# Minibinder against HPr kinase: what each substitution does at the interface

The target is HPr kinase from Dictyobacter (possibly one domain of it), and the binder is a 92-residue minibinder.

Target sequence: MKYKAVLFDLDDTLLKTAVIKWAHHKAVAKQFYNIDLTDEALAKHWGMPFEPMIAILYQEADTPENMLKANVSLEDQFLKEVQEDGLAIVNALLDAGVEVGVITSTLGSRARNDLMRLGFPVDQFFLLQGADDEPVHKPDPKVFEKALKLLSEKRITRQEVLYIGDALMDYYASRDAGIGFIGVTTGFVAQEQFEREGAHACSSLAEIVCALQA

Starting binder, the first baseline: MAKNLLEIIKGKNDEELKKFILELIEYIKEGEDSLDEVIDAINEQREKDPENKIFKSFLYKLAVKASKLIDDDDTFQRLAIAIAAYYGRQGG

Computed backbone of the complex, before any changes:
């Protein structure tokens, strides 16, 4: 295999996120603010920073602090789930001696808690990087600086690093950092959208594994 | 003109900031060159100081107001991406 390190996005890549978190937002909006939140509103604003996003979705019905508290109050009813083959693929890569890490736009403590709860071998990852761990965020390619430094200490070159993600921001960051990218169509970006941008994409994590073994 | 956005907003009280945000949104809507200028200014602030609380608060207010006033989805999405690059998404 060409790649000696594989970095994953978390949400809608290793985990099923949007399905459950859209339900989460709808429940908060309805229960606390009597808003029938639509899929259209969620689709338009999905990917924005969390704090202004909930202000928009809940129509500024409360203070920012209270809208956050309302959101958090229902969180335990709407837990993220593992993406099909996500655990198996991570374990297979680790068993093959491939370095595995996660770079996510989610807060690091939340990412760690979700991954541990779902049975991922987080202590074997060379890196788990959340949004609060570095002052840069996708699509900025600098989001990969720490990962690339750690991997270079293991004699792994930039050309031997792959990032797997579900969004165009994942692709832009990878492209500009000079690392490999394979998209997965488990989020909101379709195969043809990735291809139009020049990115390779697969329909599932299982399909990516087959491509990596070729 | 959006150069040195942080310096522009630091001297403004709440009413002045509200007015500036409305003016900035009208400027963004003028066309792609205007939008590019604002995006570049946000990115320049990110390069200089990515953790400035005053600038984060400004971007929060800009994002919320822009969602109501920018009807063109592509324009709004391009702005939202630049804001997310600075602010961080911090959730799913």
């Amino acid at each position: 295999m060409k790649y000696k390190a594989v970095l994953f996005d978390l949400d809608d890549t290793l985990l099923k996120t949007a399905v459950i978190k859209w339900a989460h937002h709808k429940a908060v909006a309805k229960q606390f603010y009597n808003i029938d939140l639509t899929d259209e509103a969620l689709a338009k604003h999905w990917g924005m920073p969390f704090e202004p996003m909930i202000a928009i979705l809940y129509q500024e019905a409360d203070t920012p602090e209270n809208m956050l508290k309302a959101n958090v109050s229902l969180e335990d009813q709407f837990l993220k789930e593992v993406q099909e083959d996500g655990l198996a693929i991570v374990n297979a890569l680790l068993d093959a001696g491939v370095e595995v890490g996660v770079i996510t736009s989610t807060l690091g403590s939340r990412a760690r808690n979700d991954l541990m709860r779902l049975g991922f071998p987080v202590d074997q990852f060379f890196l788990l990087q959340g949004a609060d761990d570095e002052p840069v965020h996708k699509p900025d390619p600098k989001v990969f600086e720490k990962a690339l430094k750690l991997l270079s200490e293991k004699r792994i070159t930039r050309q031997e690093v792959l990032y797997i993600g579900d969004a165009l921001m994942d692709y832009y960051a990878s492209r500009d950092a000079g690392i490999g990218f394979i998209g997965v169509t488990t989020g909101f970006v379709a195969q043809e959208q990735f291809e139009r941008e020049g990115a390779h994409a697969c329909s599932s994590l299982a399909e990516i594994v087959c491509a990596l073994q070729a | 003109m959006a150069k040195n956005l942080l310096e522009i907003i630091k001297g403004k009280n709440d009413e002045e900031l509200k007015k500036f945000i409305l003016e900035l949104i009208e400027y963004i809507k003028e066309g792609e060159d205007s939008l590019d200028e604002v995006i570049d200014a946000i990115n320049e602030q990110r390069e200089k100081d990515p953790e400035n609380k005053i600038f984060k608060s400004f971007l929060y207010k800009l994002a919320v107001k822009a969602s109501k006033l920018i009807d063109d989805d592509d324009t709004f999405q391009r702005l939202a991406i630049a804001i997310a690059a600075y602010y961080g998404r911090q959730g799913g």

Every structure here is a computer model and every verdict on binding is inferred from such models; nothing has been measured.

## 1. R46K, A80Y, I81M

R46K, A80Y and I81M together vs. the baseline: predicted to be far weaker. The baseline stays as it was.

On helix 3, the binder's R46 forms a salt bridge with the target's D140; K46 only grazes H137. On helix 5, Y80 gains contact with the target's M48, where A80 hardly reached it. Next door, I81 rests against P139 and M169, but M81 keeps only a slight touch on M169. A plausible reading is that the lost charge pair and nonpolar contact outweigh what the tyrosine adds, though the three changes can't be separated.

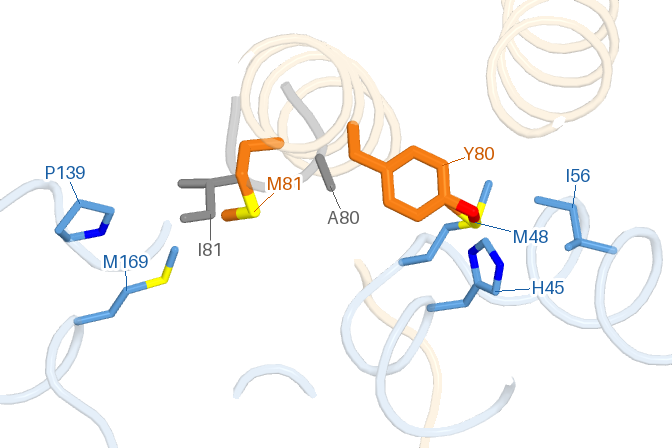
Close-up of A80Y and I81M, with the old side chains in gray, the new ones in orange and the target's H45, M48, I56, P139 and M169 in blue. Here and below, any dashes link polar atoms that lie close in one sampled model; only those that persist from model to model count as bonds in the text.

## 2. Q90R, G91E, G92H

Affinity after Q90R, G91E and G92H is predicted to stand above that of the baseline. All three substitutions carry forward.

These residues form the binder's C-terminal tail. R90 keeps what Q90 had: a backbone-to-backbone hydrogen bond with the target's S105 and contact with L107. E91 sits near the target's D11, a like charge that should not help. H92 now lies against the target's F50, where G92 had no side chain to offer. That aromatic contact may be part of the gain, but the variant doesn't isolate it.

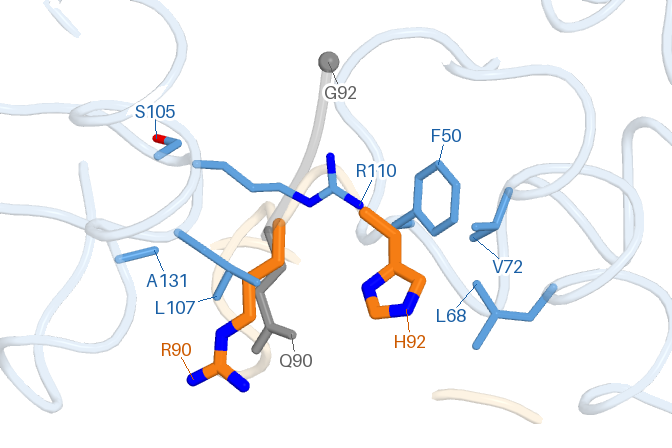
Close-up of Q90R and G92H, with the target's F50, L68, V72, S105, L107, R110 and A131.

## 3. K3E

What K3E does to binding, by prediction, is leave it as is. The baseline is unchanged.

Position 3 is in a loop near the binder's N-terminus, and neither K3 nor E3 has a lasting contact with the target. Elsewhere, the binder's Y87 picks up a hydrogen bond to the target's E51, with no visible benefit. Reversing a charge probably matters little here because the residue is away from the interface.

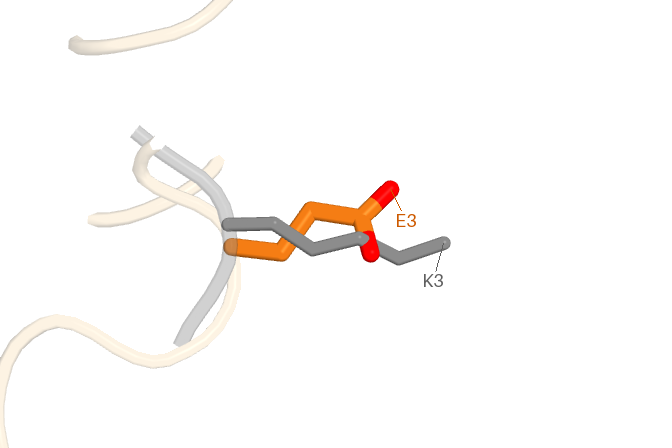
Close-up of K3E, with no target residue close enough to be drawn.

## 4. R89Y

Bottom line on R89Y: much poorer predicted binding. The baseline stays.

R89 is in the loop after helix 5, against the target's G47 and S105. Y89 leans on L107 instead, and the whole binder shifts. The tail gains contacts, E91 with F50 and H92 with T17 and K21. Over on helix 3, however, R46 loses its salt bridge with D140, and E47 loses its own with K142. The likely cost is in those charge pairs, though with the pose moving, the contacts can't settle it.

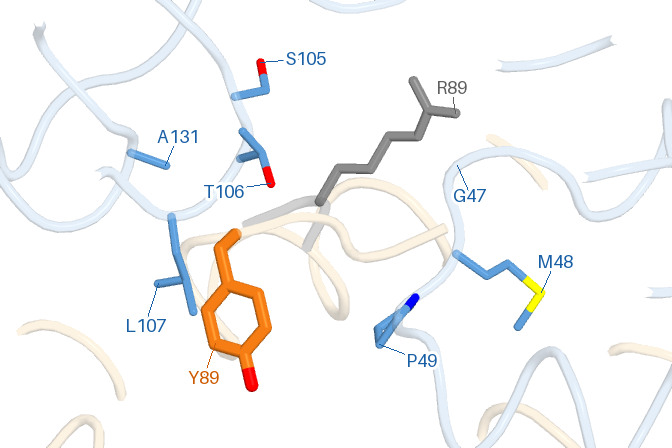
Close-up of R89Y, with the target's G47, M48, P49, S105, T106, L107 and A131.

## 5. E51D, V64I, K68Y

E51D, V64I and K68Y together vs. the baseline: weaker, according to the prediction. None of them carries forward.

The binder's E51, in a loop, only brushes the target's P135, and D51 loses even that. On helix 4, I64 still sits on P52 and I56, adding A55 but dropping E60. One turn along, K68 has a salt bridge with the target's E60, which Y68 replaces with a hydrogen bond. Losing a positive charge opposite a glutamate is a reasonable suspect, but the variant doesn't single it out.

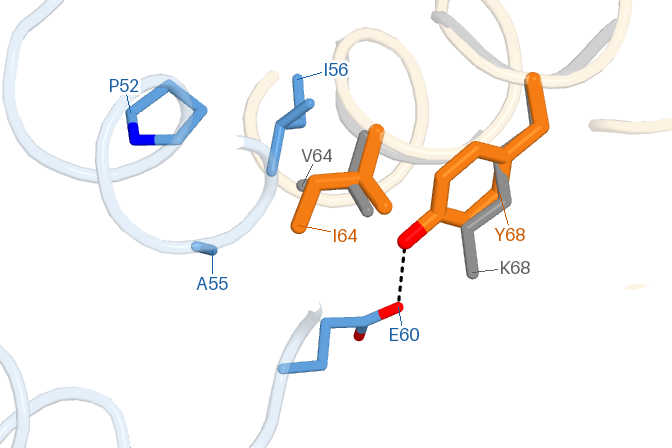
Close-up of V64I and K68Y, with the target's P52, A55, I56 and E60.

## 6. A63L

Affinity after A63L is predicted to be level with that of the baseline, which stays in place.

A63 is on helix 4, against the target's P52. The larger L63 reaches M48 and P49 as well, and the binder's Y60 gains contact with P64. In exchange, I83 on helix 5 comes away from P49. The extra nonpolar contact may simply be offset by that loss.

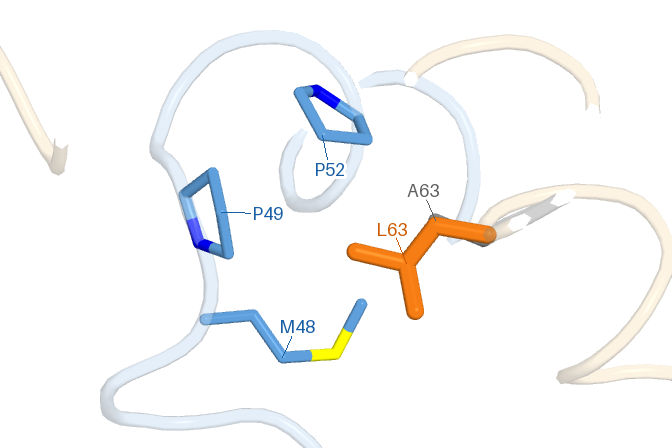
Close-up of A63L, with the target's M48, P49 and P52.

## 7. Y60V, A85V, Y86K

What Y60V, A85V and Y86K do to binding together is weaken it badly, by prediction. The baseline stays.

In the baseline, Y60 on helix 4 lies across the target's E51, P52 and A55. A85 and Y86, on helix 5, make only marginal contacts around H137. The model doesn't settle on a reliable placement for this variant, so there are no new contacts to read. Swapping a broad aromatic for a small valine at position 60 may contribute, but the other two changes can't be excluded.

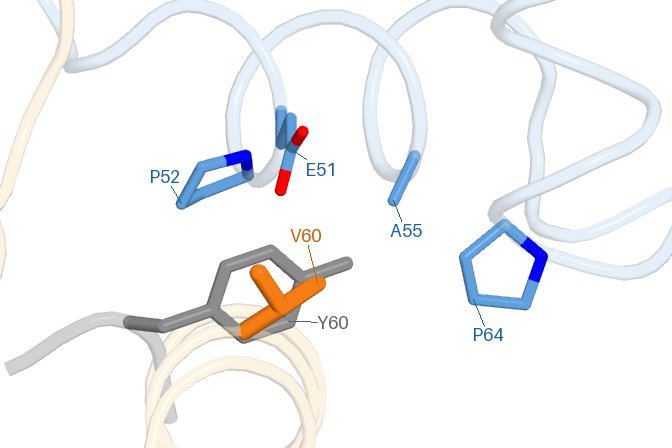
Close-up of Y60V, with the target's E51, P52, A55 and P64.

## 8. V64I, R89N, H92Q

Bottom line on V64I, R89N and H92Q: far poorer binding is predicted. The baseline stays.

I64 holds on to the target's I56 but loses P52 and E60. N89 has only a light touch on P49 and S105, where R89 sat firmly against G47 and S105. Q92 still rests on F50, as H92 did. Two other links go: the salt bridge from the binder's E47 to K142, and R90's backbone hydrogen bond with S105. The shorter side chain at 89 probably gives up contact, but no single change can be blamed.

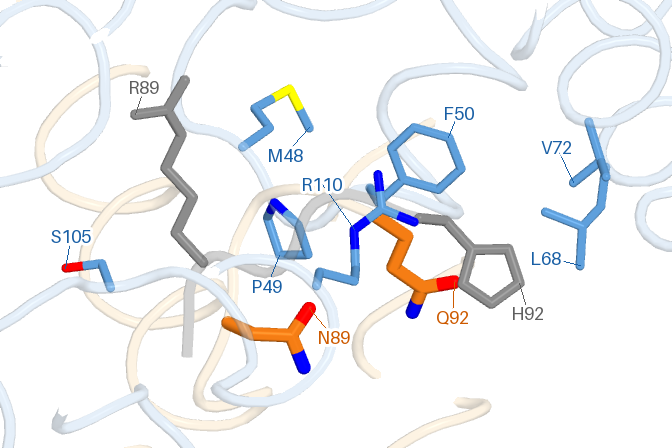
Close-up of R89N and H92Q, with the target's M48, P49, F50, L68, V72, S105 and R110.

## 9. A84Q

A84Q vs. the baseline: predicted weaker. The baseline is kept.

A84 is on helix 5, against the target's P49, and Q84 touches the same proline. The binder's E47 also moves away from the like-charged D140, which ought to help if anything. The contact list therefore doesn't explain the drop. One possibility is that a longer, polar side chain suits this nonpolar spot less well than alanine.

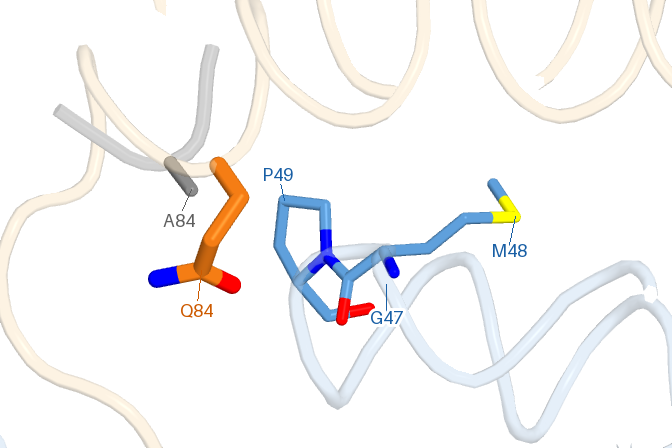
Close-up of A84Q, with the target's G47, M48 and P49.

## 10. A80K

Affinity after A80K is expected to stand above that of the baseline. K80 carries forward, alongside R90, E91 and H92.

A80, on helix 5, barely meets the target's M48. K80 forms hydrogen bonds to the backbone of K44 and W46 and lies along G47 and M48. The binder's A63 also comes into contact with M48. As this is a single substitution, the gain belongs to it, probably because lysine combines a polar end with a chain long enough to reach this loop.

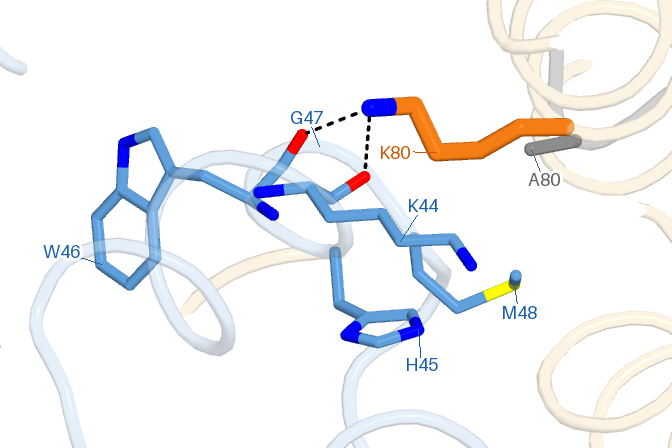
Close-up of A80K, with the target's K44, H45, W46, G47 and M48.

## 11. K80M

What K80M is predicted to do to binding is weaken it. The baseline keeps K80.

M80 still touches the target's M48, but the hydrogen bonds to the backbone of K44 and W46 are gone, along with the contact on G47. Nearby, A63 loses M48, F76 loses K44 and I83 loses P49. Methionine is long but uncharged and can't replace lysine's polar contacts, which likely accounts for the drop.

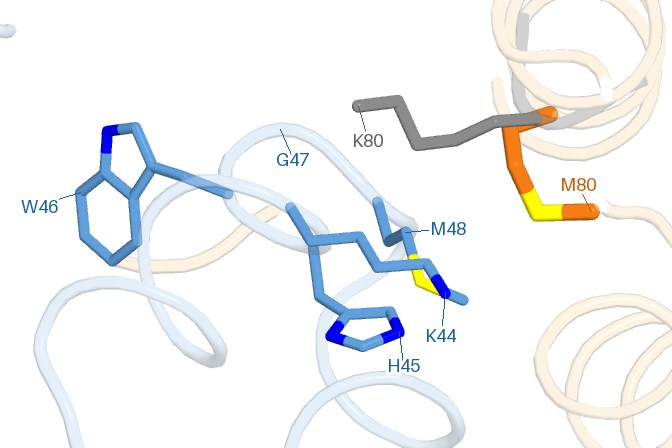
Close-up of K80M, with the target's K44, H45, W46, G47 and M48.

## 12. V64L, K80L, E91A

Bottom line on V64L, K80L and E91A: much poorer binding, as modelled. The baseline stays.

Before the change, V64 sits on the target's I56 and E60, K80 holds the K44–M48 loop, and E91 makes only passing contacts around F50. Afterwards the model gives no trustworthy position for the new side chains. Leucine can't make lysine's hydrogen bonds, so K80L is a likely contributor, but the three changes are not separated.

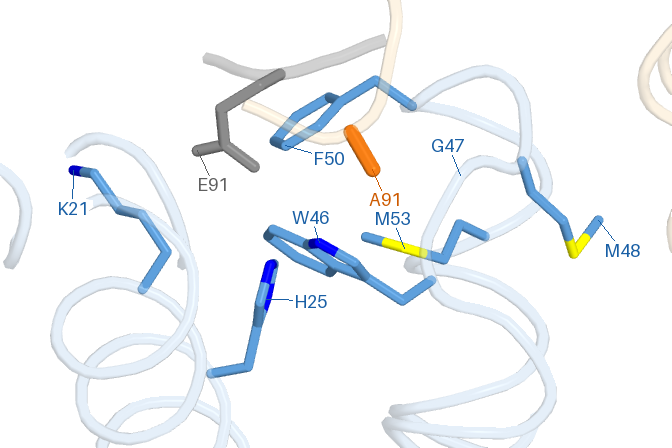
Close-up of E91A, with the target's K21, H25, W46, G47, M48, F50 and M53.

## 13. K80E, R90W, H92E

K80E, R90W and H92E together vs. the baseline: far weaker, by prediction. The baseline stays.

The binder's E80 hydrogen-bonds to the backbone of M48 but loses K44, W46 and G47. W90 trades R90's contact with G47 and its side-chain bond to S105 for F50, T106 and L107. E92 gains salt bridges with the target's K21 and K80. Even so, A63, F76 and Q77 all lose contacts. New charge pairs evidently don't guarantee a better prediction; reversing the charge at 80 may be the costly part, but that isn't isolated.

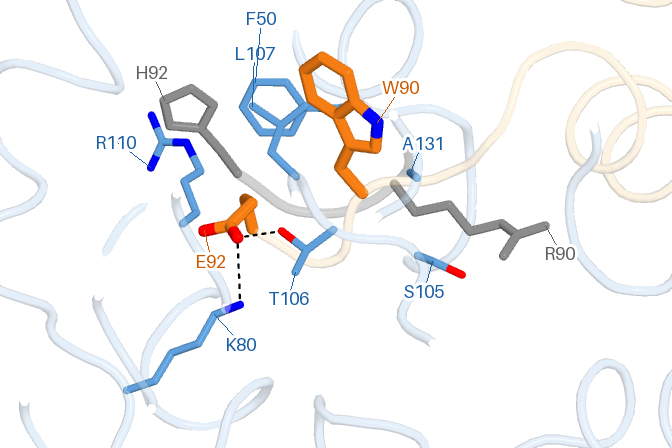
Close-up of R90W and H92E, with the target's F50, K80, S105, T106, L107, R110 and A131.

## 14. Q77L

Affinity after Q77L is predicted to be level with that of the baseline, which is unchanged.

Q77, on helix 5, has a hydrogen bond to the backbone of the target's K44. L77 has no lasting contact at all. That bond is apparently worth little here, perhaps because K80 also holds K44's backbone.

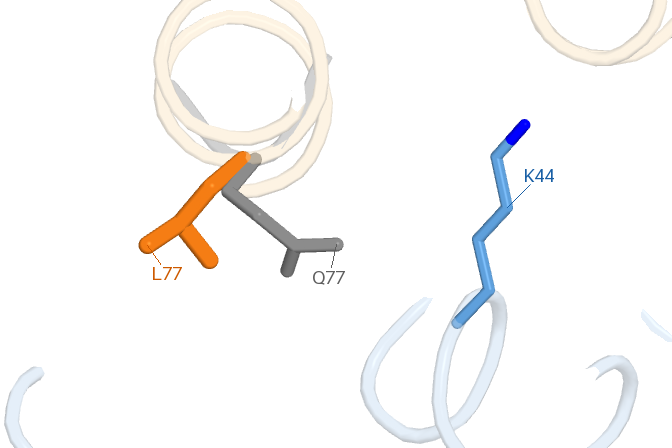
Close-up of Q77L, with the target's K44.

## 15. Y87F

What Y87F does to binding, as far as the model can tell, is leave it as is. The baseline keeps Y87.

Near the end of helix 5, Y87 sits against the target's P49, E51 and P52 and hydrogen-bonds to E51. F87, which lacks the hydroxyl, keeps only P49. The aromatic ring on the proline may be what counts most.

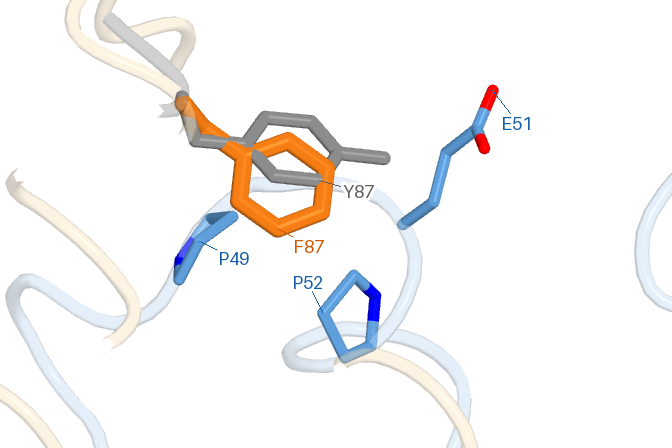
Close-up of Y87F, with the target's P49, E51 and P52.

## 16. A63L, F76Y, K80M

Bottom line on A63L, F76Y and K80M: much poorer predicted binding. The baseline stays.

L63 spreads over M48, P49 and P52, as it does alone. On helix 5, F76 touches K44, H45 and M48, while Y76 keeps only H45, with a hydrogen bond. M80 reaches G47, M48 and M169 but again loses the backbone of K44 and W46. K80M is weaker by itself, so it probably contributes here; how much F76Y adds is unclear.

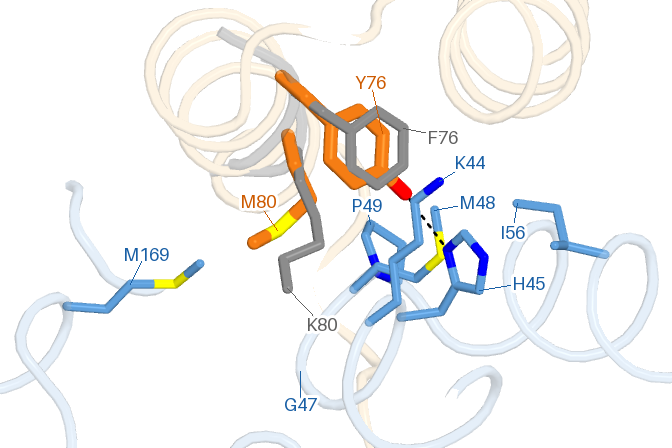
Close-up of F76Y and K80M, with the target's K44, H45, G47, M48, P49, I56 and M169.

## The best design

The overall best is the variant from section 10, which differs from the start by A80K, Q90R, G91E and G92H and is predicted to bind better than it.

Final binder: MAKNLLEIIKGKNDEELKKFILELIEYIKEGEDSLDEVIDAINEQREKDPENKIFKSFLYKLAVKASKLIDDDDTFQRLKIAIAAYYGRREH

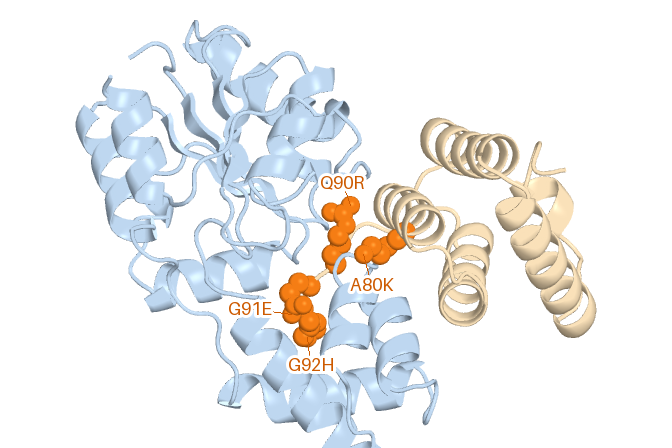
The whole final complex, target in pale blue and binder in pale orange, with the side chains that differ from the start as orange spheres.

## What this target wants from a binder

The clearest lesson is at position 80, facing the target's K44–M48 loop. The predictions favor lysine over both alanine and methionine in single swaps. Tyrosine, leucine and glutamate appear only in losing combinations.

Around the target's P49 and P52, they favor nonpolar and aromatic side chains: Y60, A63, I83, A84 and Y87. Alanine beats glutamine at 84, leucine is tolerated at 63, and phenylalanine does as well as tyrosine at 87.

At 89, keep arginine: tyrosine alone is far worse. In the tail, R90, E91 and H92 help as a set, with individual shares unknown.

R46 and K68 pair with the target's D140 and E60. Keeping those positive charges in place looks prudent, though neither position was tested alone. The same caution applies to V64 and I81. Position 3 is free to vary, and Q77 can become leucine at no predicted cost.

Above all, avoid giving up lysine's polar contacts at 80, and don't count new contacts alone as progress.